Editing an antibody Fv against the toxin HicA

The target is HicA, a toxin from Alphaproteobacteria, and the sequence used may be a single domain of it. The binding site spans strands, loops and helices and is rich in basic side chains.

Target sequence: MVKPAKLYQQLLASRAGVISFRDFVRLLEAFGFVHDRTIGSHRQYVHPKVPRSLPVQPTGKDAKRYQVRELLDIVEAYGLHIEK

Starting antibody Fv: VH: QVQLQESGPGLVKPSQTLSLTCSFSGFSLSDDTLEVGWIRQPSGKGLEWLAHIDSDDIKHYNPSLKSRLTISKDTSKNQVSLKITSVTAADTAVYFCARTSIRLQAIDSWGQGTLVTVSS VL: DIQMTQSTSSLSASVGDRVTITCRASQSIRNYINWYQQKPGKAVKLLIYWNTRLHSGVPSRFSGSGSGTDYTLTISSLQQEDFATYFCQQVYSDPLTFGQGTKLEIK

Predicted starting complex, target first:
Amino acid sequence: MVKPAKLYQQLLASRAGVISFRDFVRLLEAFGFVHDRTIGSHRQYVHPKVPRSLPVQPTGKDAKRYQVRELLDIVEAYGLHIEK
Amino acid sequence: QVQLQESGPGLVKPSQTLSLTCSFSGFSLSDDTLEVGWIRQPSGKGLEWLAHIDSDDIKHYNPSLKSRLTISKDTSKNQVSLKITSVTAADTAVYFCARTSIRLQAIDSWGQGTLVTVSS
Amino acid sequence: DIQMTQSTSSLSASVGDRVTITCRASQSIRNYINWYQQKPGKAVKLLIYWNTRLHSGVPSRFSGSGSGTDYTLTISSLQQEDFATYFCQQVYSDPLTFGQGTKLEIK
Repeated sequence: MVKPAKLYQQLLASRAGVISFRDFVRLLEAFGFVHDRTIGSHRQYVHPKVPRSLPVQPTGKDAKRYQVRELLDIVEAYGLHIEK
Repeated sequence: QVQLQESGPGLVKPSQTLSLTCSFSGFSLSDDTLEVGWIRQPSGKGLEWLAHIDSDDIKHYNPSLKSRLTISKDTSKNQVSLKITSVTAADTAVYFCARTSIRLQAIDSWGQGTLVTVSS
Repeated sequence: DIQMTQSTSSLSASVGDRVTITCRASQSIRNYINWYQQKPGKAVKLLIYWNTRLHSGVPSRFSGSGSGTDYTLTISSLQQEDFATYFCQQVYSDPLTFGQGTKLEIK
């Protein structure tokens, strides 16, 4: 499995790349997001520095592209970093 | 400009299937940040969520009504449809088409509603 | 299921008044609440999402507040066009549920 820091660098280099739902969740958790609840098919992930939950839903086996983009934007906006 | 408009039969006899169509403009369900669905309001009563559908054809139904509901979409026509089987007088209501923003977790656009009456 | 209760079904006020409309959840919904305005013959309108966020185009006299189980919608200076029924909605847990509504009547 690709380490979260490498996953993050790969996404920064290619914003059009497809990422598996599993790898996207690993990246979320590496940034410190925690699964809080599920509404319908959307898992809601929360982070102490982020004022709203992030909805996360697979498209088949892959993460939705807008959700990946939203994570990258939130990481930049709130100064998040991969923990340990 | 975002608009949603409901089309329905007006009157349906008990035990028949109620069919509703929502035609919308100003957005597309190819946008994977959006869902379109249905809410109803019986006369003088509160609102009841029925179902919604997203760009990936993922459907989400109110569990109390799930066995009677079918939601579907036609993305190229900007339409979402709802069928309710085996209707009774309890299904008499104003039916609203509604757009949900997944990011806001809120219904950010509503149609004006269409009255459906179930009567013998 | 989370029940949303608007204990006041009808409320009378005058233009210029500060009006509060309350909504109570049967369990904590952690600010995942929306407010809507319904007028006869018009489409329902989103006012407030995520408890305190004003939707685009909504006048700033509307605001939301509260936490846990107790939430309020406030109109700081009531206008003639604010005559309507107001609904809260929880979006914390399925099934998504609405309050019964509070009808605001202008004296």

The structures and binding outcomes here are all computed, so they are plausible estimates and not measurements. Binder residues carry H: for the heavy chain or L: for the light chain, and are numbered sequentially along each. Target residues have no prefix. Each trial edits the best design so far, called the incumbent.

Trial 1. Should the variant with H:D32E and L:W50Y bind worse than the starting design? Prediction: No, it should bind better, and it becomes the incumbent. In CDR-H1, the longer glutamate keeps the aspartate's contact with Y66 and also reaches K64. In CDR-L2, tyrosine rests against R52 as tryptophan does, but adds packing on P51 and a hydrogen bond to its backbone. H:R103 also gains a backbone hydrogen bond to R52. Either edit or both could account for the gain.

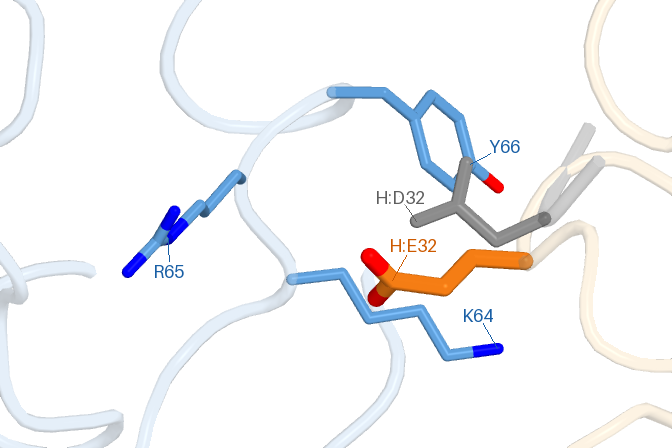
H:D32E near K64, R65 and Y66, with the old side chain in gray, the new one in orange and target residues in blue. Here and below, any dashes link polar atoms that lie close in one sampled model; the text counts only contacts that most of the models share.

Trial 2. Relative to the incumbent, would H:H60S with L:R53Q be expected to raise or lower binding? Prediction: Neither; binding likely stays about the same, and the incumbent stands. The CDR-H2 histidine lies against I39 and G40 and hydrogen-bonds to the G40 backbone, whereas serine only grazes G40 and S41. The glutamine makes no lasting contact but removes a positive charge near R52. A loss and a gain may cancel, or both may matter little.

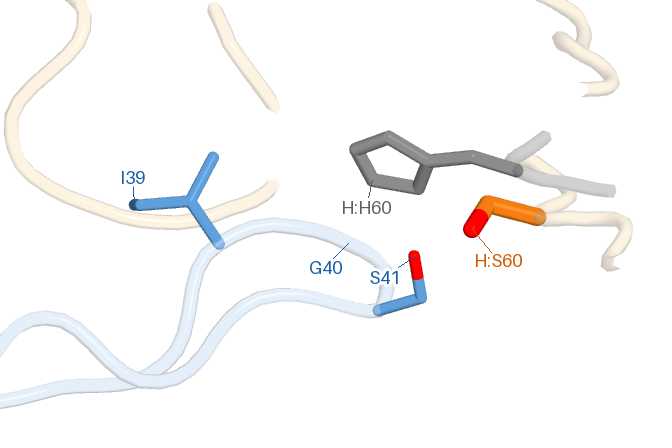
H:H60S beside target residues I39, G40 and S41.

Trial 3. Is H:H60R favourable or unfavourable for binding? Prediction: Strongly unfavourable, so it is dropped. Arginine still meets I39 and G40 but lacks the histidine's hydrogen bond. Elsewhere, H:R103 leaves Y66 and L:Y32 loses its bond to the S53 backbone. A long, positive side chain may unsettle the wider fit on this basic surface.

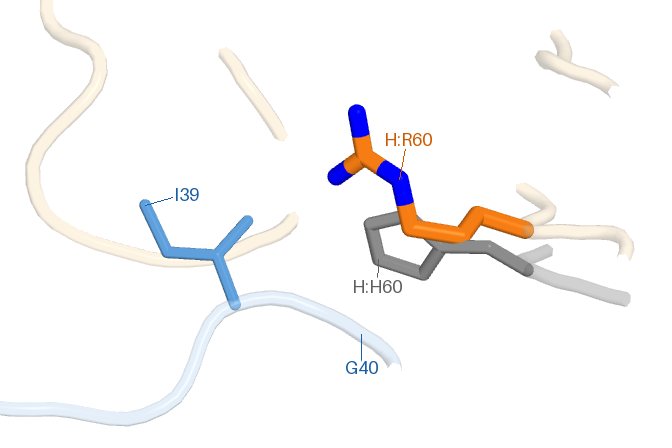
H:H60R beside target residues I39 and G40.

Trial 4. What does H:H60F do to complex formation? Prediction: It should leave it largely unaffected, and the histidine stays. Phenylalanine keeps the packing on G40 but gives up the I39 contact and the hydrogen bond, while H:D56 loses its bond to T59. The histidine's bond therefore looks dispensable, which points to charge or length as arginine's problem.

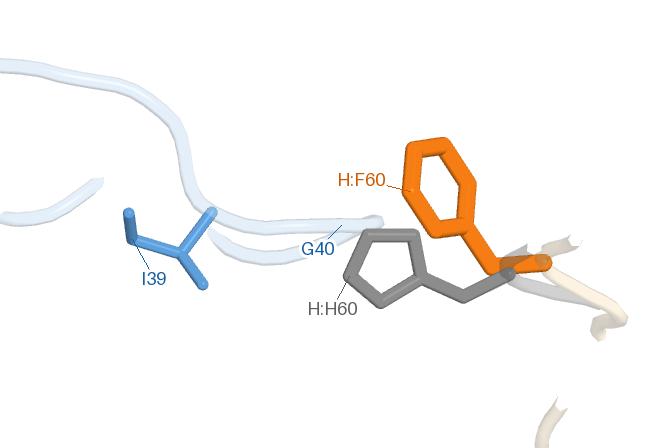
H:H60F with target residues I39 and G40.

Trial 5. Does H:R103L improve binding? Prediction: Yes, it is expected to, and it is carried forward. In CDR-H3, leucine preserves the arginine's backbone hydrogen bond to R52 and its contact with Y66, and also packs against E70. H:H60 gains a bond to the S41 backbone. A compact hydrophobic side chain seems to suit this helical patch better than a long charged one, even with acidic E70 nearby.

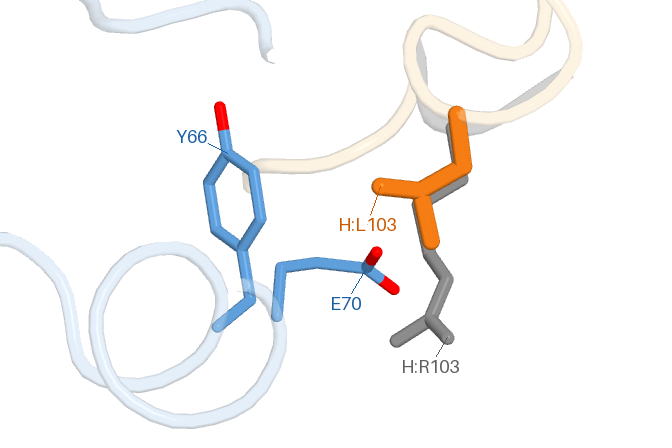
H:R103L beside target residues Y66 and E70.

Trial 6. Do H:I58L and L:L96I make the binder stick better? Prediction: No, modelled binding is worse, and neither is kept. In CDR-H2, isoleucine touches S41 and T59, while leucine trades S41 for Q57. In CDR-L3, the faint contact of L:L96 with I39 disappears. Both edits only move a branch in the side chain, so shape presumably matters, though the cost cannot be assigned to either.

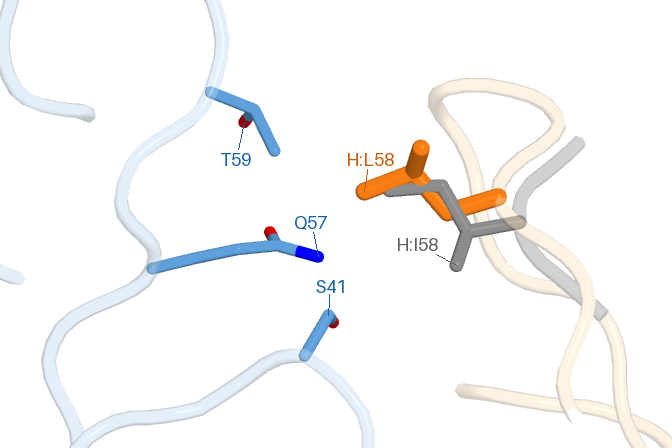
H:I58L among target residues S41, Q57 and T59.

Trial 7. Should the H:L103P variant bind worse than the incumbent? Prediction: Yes, it should, so leucine stays. Proline retains the backbone bond to R52 and the Y66 contact but no longer reaches E70. Hydrogen bonds from H:D56 to T59 and from H:H60 to S41 also go, although L:Y32 gains packing on S53. Hydrophobicity alone appears insufficient here, and leucine's reach or freer backbone may count too.

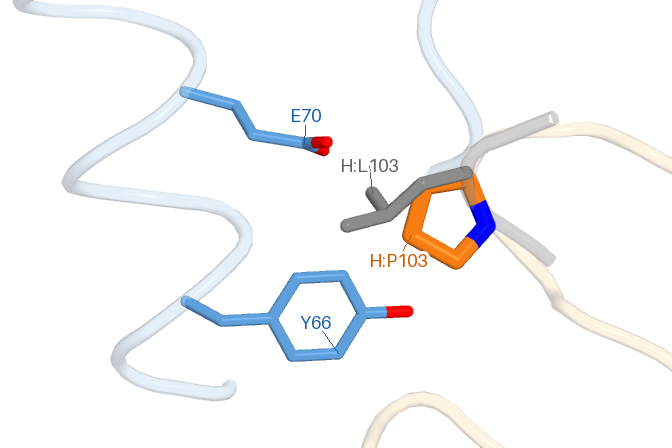
H:L103P with target residues Y66 and E70.

Trial 8. Would H:E32M with H:H60Q be expected to raise or lower binding? Prediction: Lower it, most likely, and the pair is discarded. Methionine lies against K64 and Y66 as glutamate does, but offers the lysine no opposite charge. Glutamine stays on G40 without the histidine's bond to the S41 backbone. Since H:60 tolerates other neutral residues, the lost charge is a plausible cause, but this trial does not isolate it.

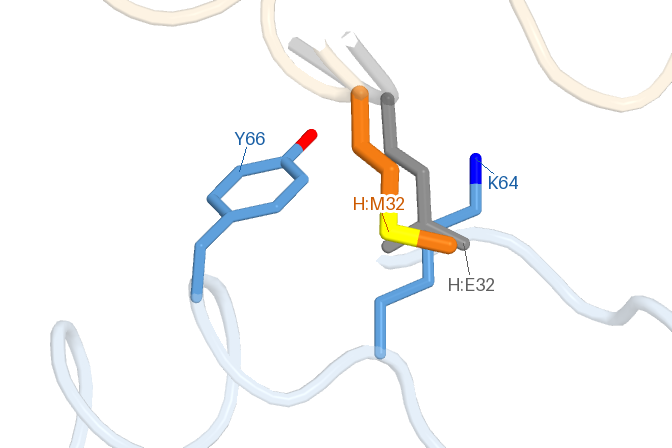
H:E32M beside target residues K64 and Y66.

Trial 9. Is the pair L:Y92D and L:D94K favourable or unfavourable for binding? Prediction: Strongly unfavourable, and the incumbent stands. Before the edits, these CDR-L3 residues hold a strand and its adjoining loop: L:Y92 packs against R37 and makes a backbone hydrogen bond to it, while L:D94 touches I39 and bonds to the G40 backbone. The variant cannot be placed reliably on the target, so its contacts are unknown. Losing the ring, reversing the charge at L:94, or both may be responsible.

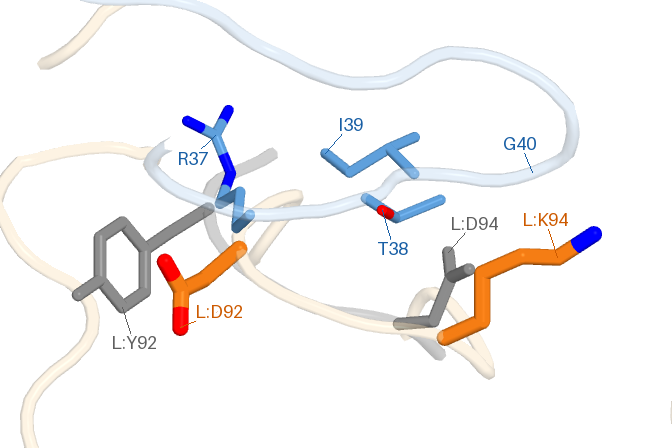
L:Y92D and L:D94K with target residues R37, T38, I39 and G40.

Trial 10. How does L:L96Y affect complex formation? Prediction: It should be heavily disfavoured, and the edit is dropped. Leucine only brushes I39, yet with tyrosine no dependable binding arrangement emerges. That slight contact does not explain so large a loss, though there may be no room for an aromatic ring.

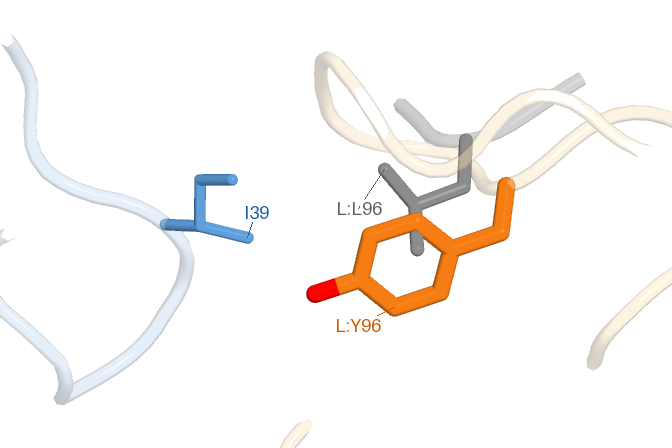
L:L96Y near target residue I39.

Trial 11. Do H:E32D and L:Y32D improve binding? Prediction: No, they look roughly neutral and are not kept. The heavy-chain aspartate still touches K64 and Y66. In CDR-L1, the tyrosine's packing on R37 and bond to the S53 backbone give way to a salt bridge with R37. Elsewhere, H:I102 gains contact with Y66 and H:L104 a backbone bond to R52, while H:H60 and H:Q105 lose hydrogen bonds. The gains and losses may balance.

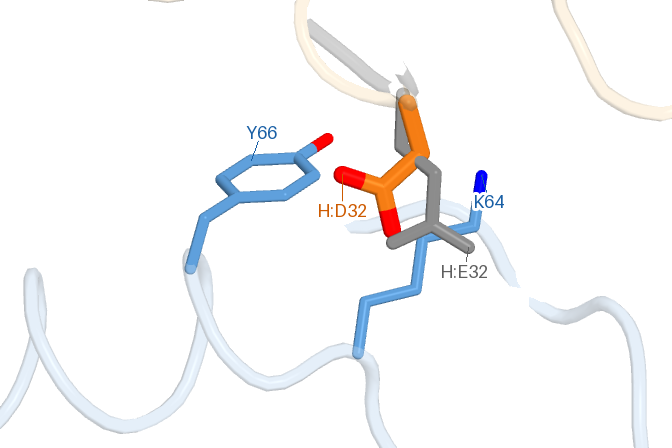
H:E32D beside target residues K64 and Y66.

Trial 12. Do H:T33S and L:L96P make the binder stick better? Prediction: Yes, computed binding improves, and both enter the incumbent. Serine keeps the threonine's contact with Y66 despite lacking its methyl group, and proline gives up the leucine's marginal touch on I39. Meanwhile H:E32 forms a salt bridge with K64 and H:L103 reaches P55, although H:Q105 loses a bond to Q44. The smaller residues may let their neighbours settle closer, but neither can be credited alone.

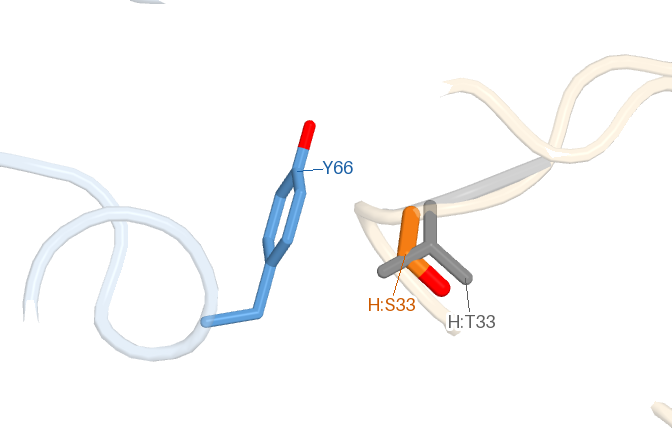
H:T33S beside target residue Y66.

Trial 13. Should the variant with H:S33I and H:I102F bind worse than the incumbent? Prediction: Yes, it should bind far worse, and it is discarded. In the incumbent, H:S33 sits against Y66 and H:I102 against H42 and P55. The variant's position on the target is too uncertain to read new contacts. Both edits add bulk, which suggests crowding at one or both sites.

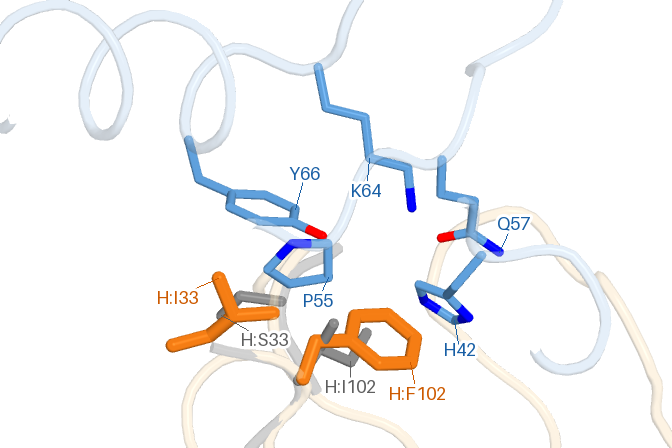
H:I102F and H:S33I with target residues H42, P55, Q57, K64 and Y66.

Trial 14. Would L:Y32D with L:Y50W be expected to raise or lower binding? Prediction: Lower it, most likely, so both tyrosines stay. Aspartate again pairs with R37, at the cost of the ring's packing there and its hydrogen bonds to S53. Tryptophan keeps R52 but loses the packing and hydrogen bond at P51. H:I58 also leaves T59, and H:L103 loses its bond to R52. The salt bridge apparently cannot offset the contacts lost along P51 to S53.

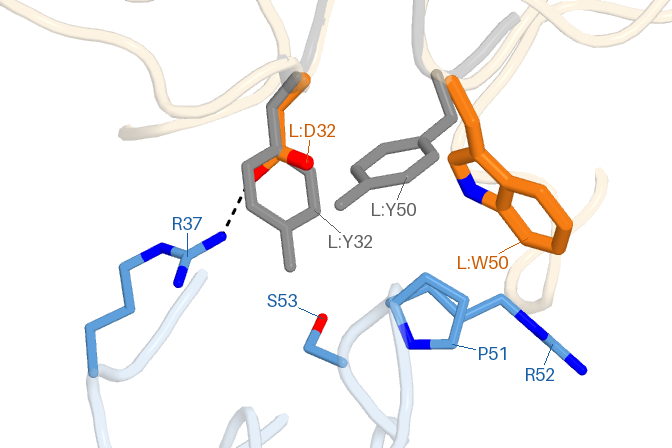
L:Y32D and L:Y50W with target residues R37, P51, R52 and S53.

Trial 15. Is H:E32Q favourable or unfavourable for binding? Prediction: Unfavourable, so glutamate stays. Glutamine has nearly the same shape and still lies against K64 and Y66, but it cannot form the salt bridge to K64. H:I58 also loses contact with S41 and T59. This single edit suggests that the negative charge itself is useful.

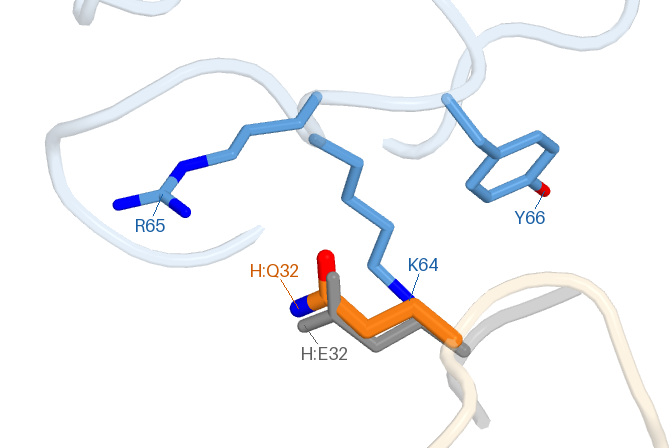
H:E32Q near target residues K64, R65 and Y66.

Trial 16. What do L:Y50L and L:R53S do to complex formation? Prediction: They should leave it about the same, and the incumbent stands. Leucine holds on to R52 but loses the tyrosine's contacts with P51. Serine makes no lasting contact and removes the positive charge beside R52. L:Y32 switches its hydrogen bonding from S53 to R37, and H:Q105 gains a bond to R37. These bonds and reduced repulsion may compensate for the losses.

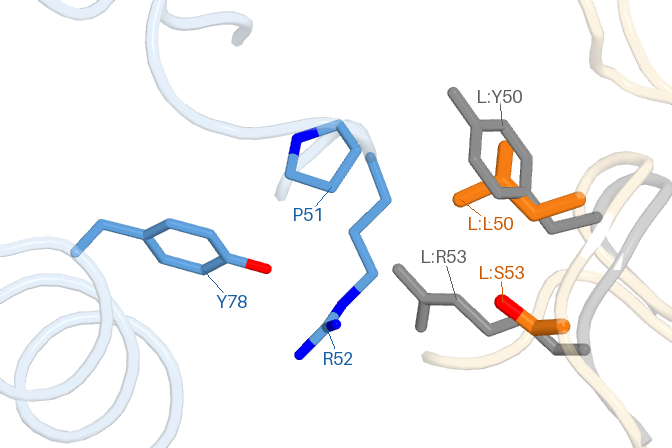
L:Y50L and L:R53S with target residues P51, R52 and Y78.

The best design overall comes from trial 12 and is predicted to bind far better than the start, with a confidently modelled interface. It carries H:D32E, H:T33S, H:R103L, L:W50Y and L:L96P.

Final sequence: VH: QVQLQESGPGLVKPSQTLSLTCSFSGFSLSDESLEVGWIRQPSGKGLEWLAHIDSDDIKHYNPSLKSRLTISKDTSKNQVSLKITSVTAADTAVYFCARTSILLQAIDSWGQGTLVTVSS VL: DIQMTQSTSSLSASVGDRVTITCRASQSIRNYINWYQQKPGKAVKLLIYYNTRLHSGVPSRFSGSGSGTDYTLTISSLQQEDFATYFCQQVYSDPPTFGQGTKLEIK

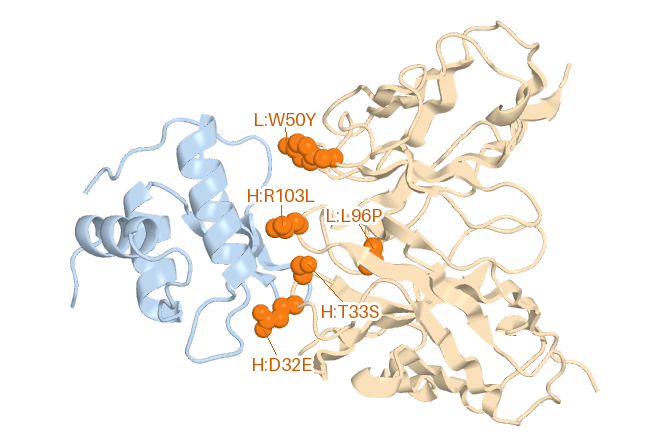
The whole final complex, with the target in pale blue, the binder in pale orange and side chains that differ from the start as orange spheres.

What does this target want from a binder? On the heavy chain, the predictions favour an acid at H:32 facing K64, and leucine at H:103 against P55, Y66 and E70. Single edits support both choices. The favoured design also has a small residue at H:33 beside Y66, isoleucine at H:102 on H42 and P55, and isoleucine at H:58 on S41 and T59, although this evidence comes from paired edits. H:D54, H:D56 and H:Q105 supply polar contacts but are untested.

On the light chain, the predictions favour keeping L:Y92 and L:D94 along R37 to G40, with a compact residue at L:96. Tyrosines at L:32 and L:50 combine packing with hydrogen bonds around R37 and P51 to S53, though each can be replaced without predicted loss in some combinations.

The predictions argue against arginine at H:60, proline at H:103, an uncharged H:32 and tyrosine at L:96. They also disfavour enlarging H:33 and H:102 together, and combining L:Y92D with L:D94K.